# Mutating a nanobody against a peptidylprolyl isomerase

Target, a peptidylprolyl isomerase from the FCB group (possibly a single domain): MRAAHIVVDNEALAEVLLTKAKAGADFSLLARTHSKDPSGSDGGDLGPFKPGDLIPAFEQLVQSLAPGDVGGALKTPRGFHVIKRIY

Starting nanobody (numbered sequentially, not by an antibody scheme): EVQLVESGGGLVQPGGSLRLSCAASGGTSSTNFMGWFRQAPGKEREFVAAIDFDDGTTAYADSVKGRFTISADNSKNTAYLQMNSLKPEDTAVYYCAKPDTRRPPDWGQGTLVTVSS

Every structure and effect on binding described here came from computation rather than experiment.

## 1. G35A+T57D

The nanobody's G35, in CDR1, only grazed target A12. Its T57, in CDR2, packed against target V16, T19 and K20 and hydrogen-bonded to the lysine. Predicted affinity fell, and the starting design remained the running best.

The model could not place this mutant confidently. Aspartate may have been a poor neighbour for the nonpolar V16, though the methyl added at position 35 could also have been responsible.

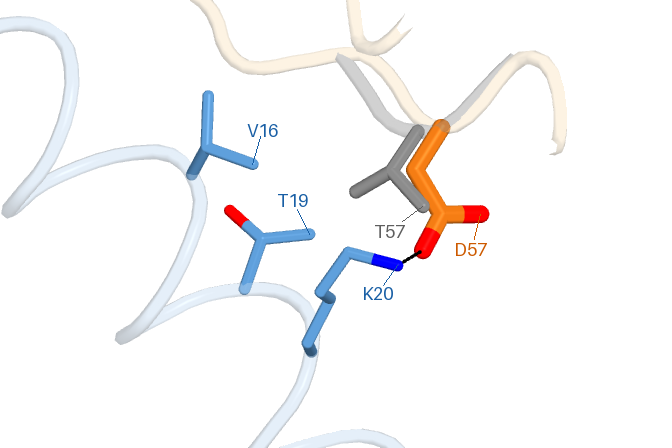
T57D is shown with target V16, T19 and K20, with the old side chain gray, the new one orange and target residues blue, as in all close-ups. Only one of the repeated predictions is pictured each time, with dashes for its possible hydrogen bonds; the text follows the consensus of the predictions, so the two can differ.

## 2. T57P+P99G

Proline replaced the threonine lying against target V16, T19 and K20, while glycine replaced P99, a CDR3 residue packed on target N10. Computed binding went down sharply.

No reliable pose emerged. Proline lacks threonine's hydroxyl and constrains the backbone, whereas glycine loosens it and offers no side chain for packing. Either change might have disturbed the fit.

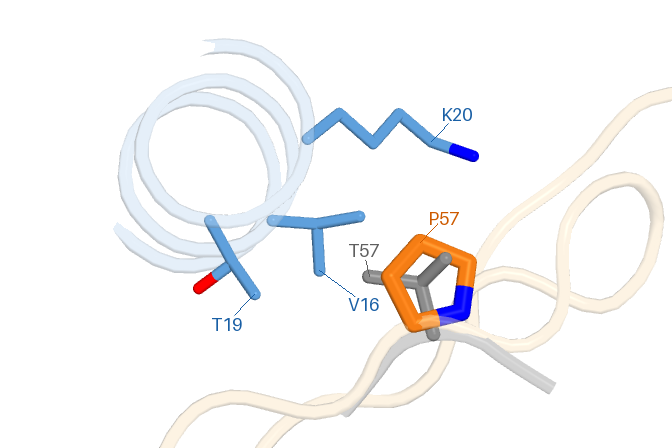
T57P, overlaid on the earlier pose, is shown with target V16, T19 and K20.

## 3. G35T+T57W

Both mutations added bulk, one where G35 brushed target A12 and the other where T57 met target V16, T19 and K20. By the model, the mutant was far less likely to bind.

Its placement was uncertain. Crowding against the target helix was a plausible cause, but could not be assigned to either position.

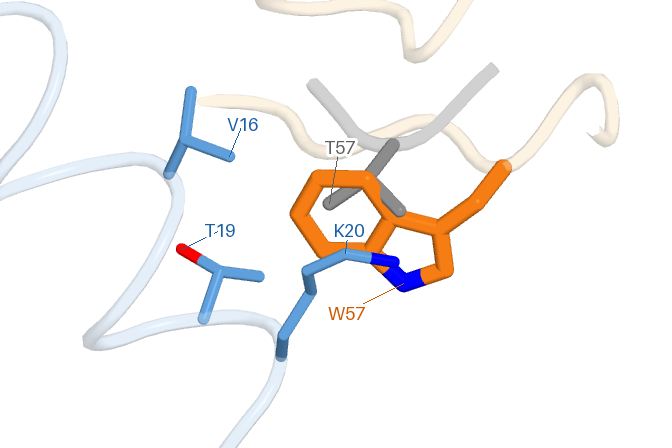
T57W is shown with target V16, T19 and K20.

## 4. D52Y

In CDR2, D52 packed against target K20 and formed a salt bridge with it. With tyrosine there, predicted affinity fell steeply.

The model found no convincing arrangement. Tyrosine is large and neutral, so it could not have reproduced the pairing of a carboxylate with lysine's positive amino group.

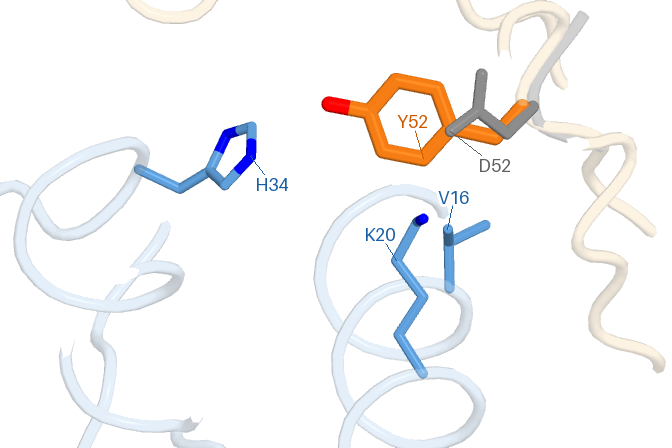
D52Y is shown with target V16, K20 and H34.

## 5. D55M

D55, also in CDR2, made its own salt bridge to target K20. Exchanging it for methionine brought a large drop in computed binding.

The mutant had no dependable pose. Methionine is flexible but uncharged, and the result suggested that D52 alone was not enough to hold the lysine.

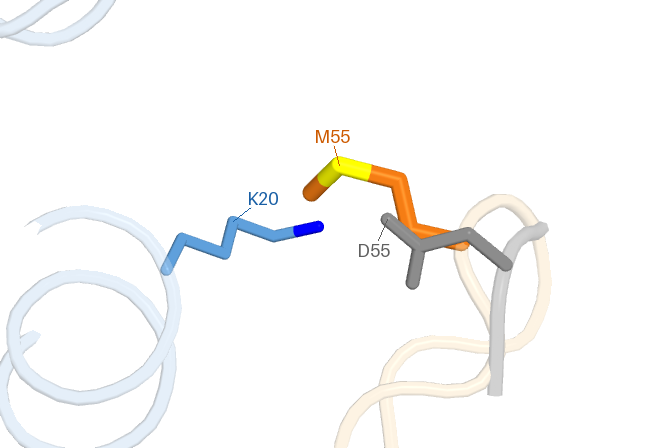
D55M, overlaid on the earlier pose, is shown with target K20.

## 6. D55Y

This time tyrosine took the place of the aspartate paired with target K20. The model rated the mutant much less likely to bind.

Again the complex was poorly defined. An aromatic ring can interact favourably with a lysine, but here neither ring nor hydroxyl appeared to make up for the missing charge.

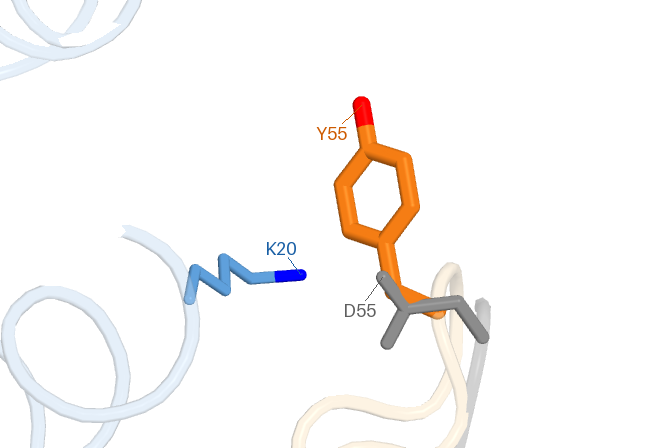
D55Y, overlaid on the earlier pose, is shown with target K20.

## 7. P105E

P105, in CDR3, packed against N10 in a loop of the target. With glutamate in its place, predicted affinity held about steady, and the starting design stayed the running best.

The new side chain hydrogen-bonded to N10. A polar contact had replaced a packing contact, apparently an even trade.

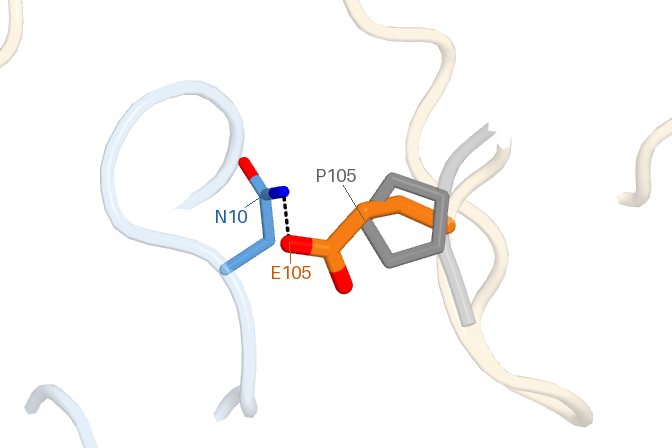
P105E is shown with target N10.

## 8. F33Y+D55K

F33, in CDR1, rested on target L13, V16 and K20, while D55 paired with that lysine's charge. Together, the mutations sent computed binding far down.

No pose could be trusted. Lysine at position 55 would be expected to repel target K20, and the earlier losses at this position made it a likely culprit. The effect of tyrosine's added hydroxyl remained unknown.

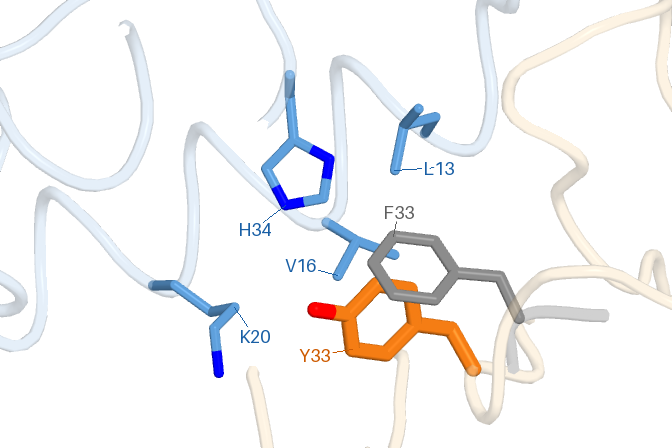
F33Y is shown with target L13, V16, K20 and H34.

## 9. D52G

Glycine removed the side chain with which D52 packed and formed a salt bridge against target K20. Predicted affinity fell a long way.

The model did not settle on a binding mode. Since both a large and a tiny replacement had now done poorly, loss of the aspartate explained the results better than crowding did.

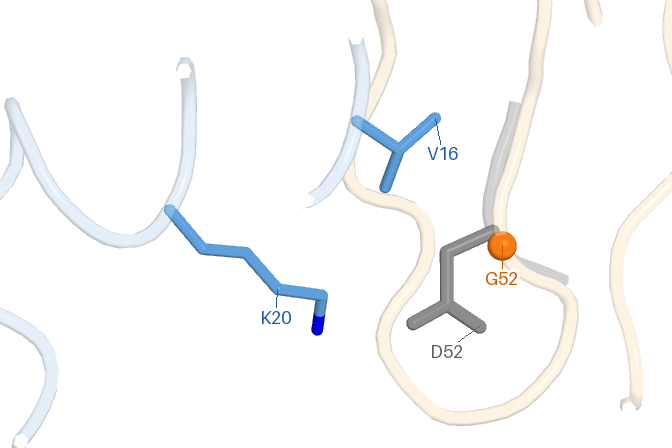
D52G is shown with target V16 and K20.

## 10. F33I+T57W

Isoleucine replaced the ring lying on target L13, V16 and K20, and tryptophan replaced the threonine touching target V16, T19 and K20. Binding became far less likely, by the model.

The contacts could not be reliably read. T57W had now appeared in two heavily penalized mutants, which cast suspicion on its bulk, but it had never been tested alone.

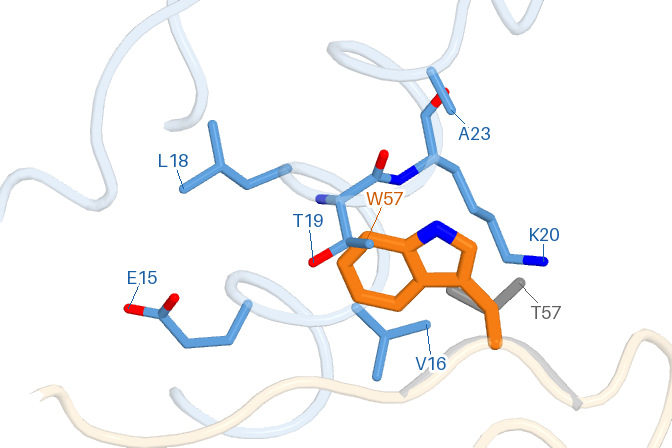
T57W, overlaid on the earlier pose, is shown with target E15, V16, L18, T19, K20 and A23.

## 11. D55N+T58N

Asparagine replaced both D55, the salt-bridge partner of target K20, and T58, a CDR2 residue that barely reached target T19. Computed binding dropped heavily.

There was no confident placement. Asparagine keeps roughly the shape of aspartate without its charge, so the result fitted a need for an acid at position 55, although T58N may have contributed.

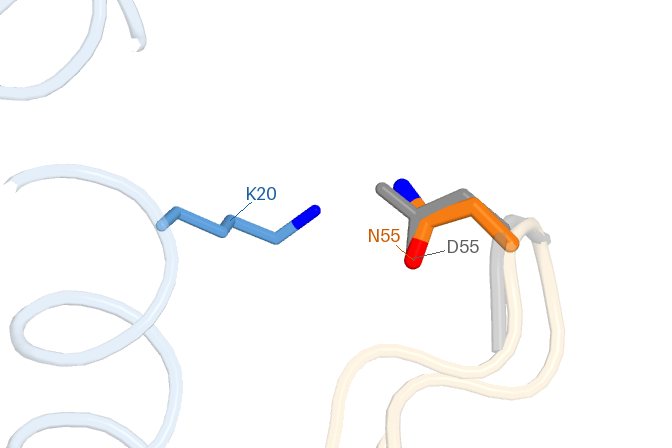
D55N is shown with target K20.

## 12. A59I

The small A59, in CDR2, packed against target E15 and V16. Isoleucine at this position cut predicted affinity severely.

The mutant's position on the target was unresolved. Extra hydrophobic surface helps only where it fits, and alanine probably sat too close to the helix to leave room for a branched side chain.

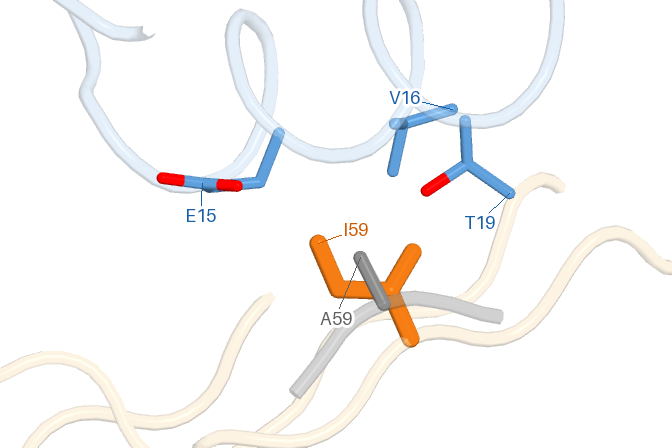
A59I is shown with target E15, V16 and T19.

## 13. T58A+P105A

Alanine replaced T58, at the fringe of target T19, and P105, which packed on target N10. Predicted affinity rose, and this mutant became the running best, with both mutations carried forward.

The nanobody's A58 still only skimmed T19, and its A105 made only faint contact with N10. The contacts therefore did not explain the gain, and neither mutation could be credited alone.

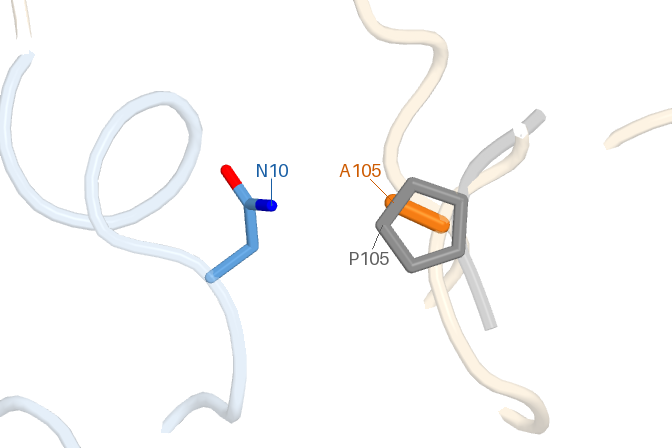
P105A is shown with target N10.

## 14. D55F

On the new running best, phenylalanine replaced the D55 that bridged to target K20. Computed binding went down by a wide margin.

No credible pose was found. Every replacement at position 55 had removed the negative charge and been part of a large predicted loss, pointing to the salt bridge as the feature that mattered.

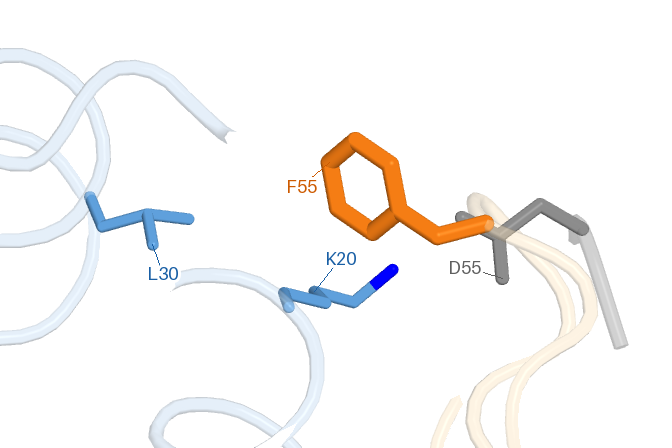
D55F, overlaid on the earlier pose, is shown with target K20 and L30.

## 15. T31V+A59K

T31, in CDR1, made glancing contact with target L13, and A59 packed on target E15 and V16. The mutant was much less likely to bind, according to the model.

Yet its contacts looked attractive. The new V31 packed on L13, and K59 packed on E15 and formed a salt bridge with it, though it no longer packed on V16. As with A59I, a larger side chain may have fitted poorly, but T31V could not be ruled out. A new salt bridge was no guarantee of a better prediction.

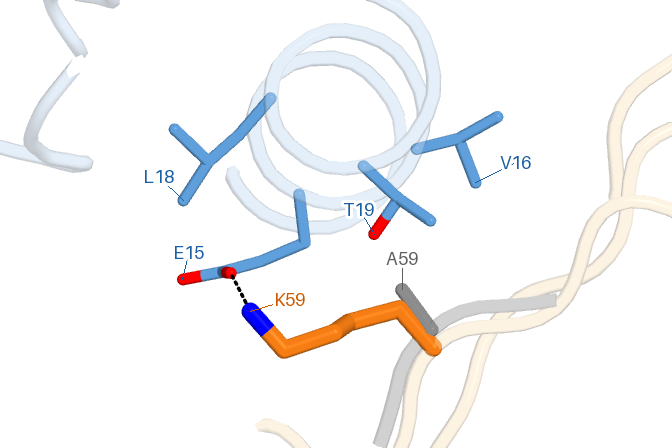
A59K is shown with target E15, V16, L18 and T19.

## 16. T101S

T101, in CDR3, lay just within reach of target L13 and H34. With serine there, computed binding went up, and T101S joined T58A+P105A in the running best.

S101 packed against target H34 and hydrogen-bonded to it. Elsewhere, the nanobody's F33 regained the packing on target K20 seen in the starting design, while A59 lost its packing on target V16. Dropping threonine's methyl group may have let the hydroxyl approach the histidine more closely.

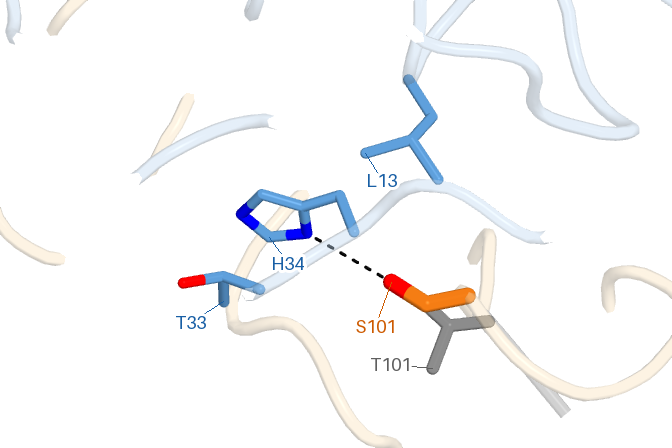
T101S is shown with target L13, T33 and H34.

## 17. F33P+S101P

Proline replaced F33, which by now covered target L13, V16, L17 and K20, and S101, the hydrogen-bond partner of target H34. Predicted affinity fell drastically, leaving the running best unchanged.

P33 reached only L13 and V16, P101 made no stable contact, and the nanobody's P99 lost its packing on target L13. The smaller ring, the missing hydroxyl and the altered backbone could all have contributed.

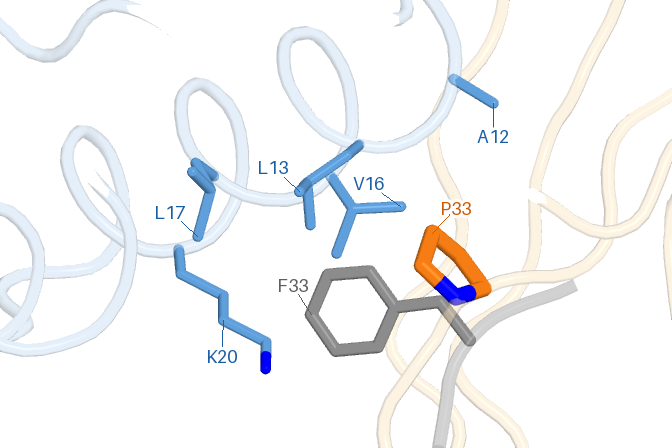
F33P is shown with target A12, L13, V16, L17 and K20.

## The final design and what the target wants

The best design overall was T58A+T101S+P105A. Its predicted affinity was far above that of the starting design, and its interface was modelled with moderate confidence.

Final sequence: EVQLVESGGGLVQPGGSLRLSCAASGGTSSTNFMGWFRQAPGKEREFVAAIDFDDGTAAYADSVKGRFTISADNSKNTAYLQMNSLKPEDTAVYYCAKPDSRRPADWGQGTLVTVSS

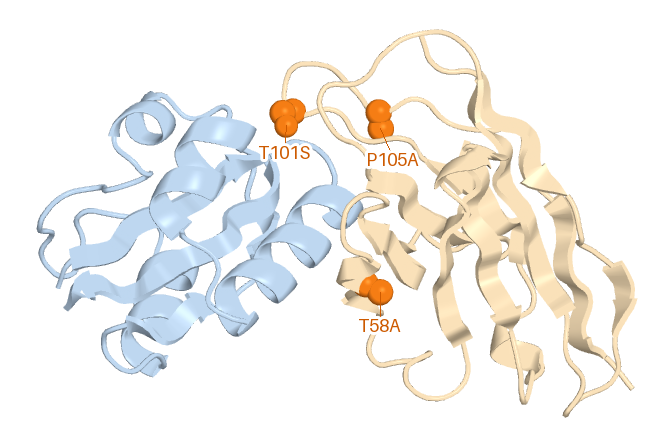
The final complex is shown with the target pale blue, the nanobody pale orange and the side chains that differ from the start as orange spheres.

Above all, the predictions favoured aspartates at nanobody positions 52 and 55, both paired with target K20. Around them, nonpolar residues covered the target helix. F33 lay on target L13, V16, L17 and K20, while framework F37 and F47 and CDR2 A50, none of which was varied, gathered around target A12.

Compact side chains were favoured at T57, against target V16, T19 and K20, and at A59, against target E15. In CDR3, P99 packed on target N10 and L13, and a small hydroxyl-bearing residue at position 101 suited target H34. Alanines at nanobody positions 58 and 105 were favoured as a pair.

The clearest things to avoid, by the model, were removing either acid facing K20 and enlarging A59. Replacing the nanobody's F33, G35, T57 or P99 also accompanied predicted losses, though only ever in combination with another mutation.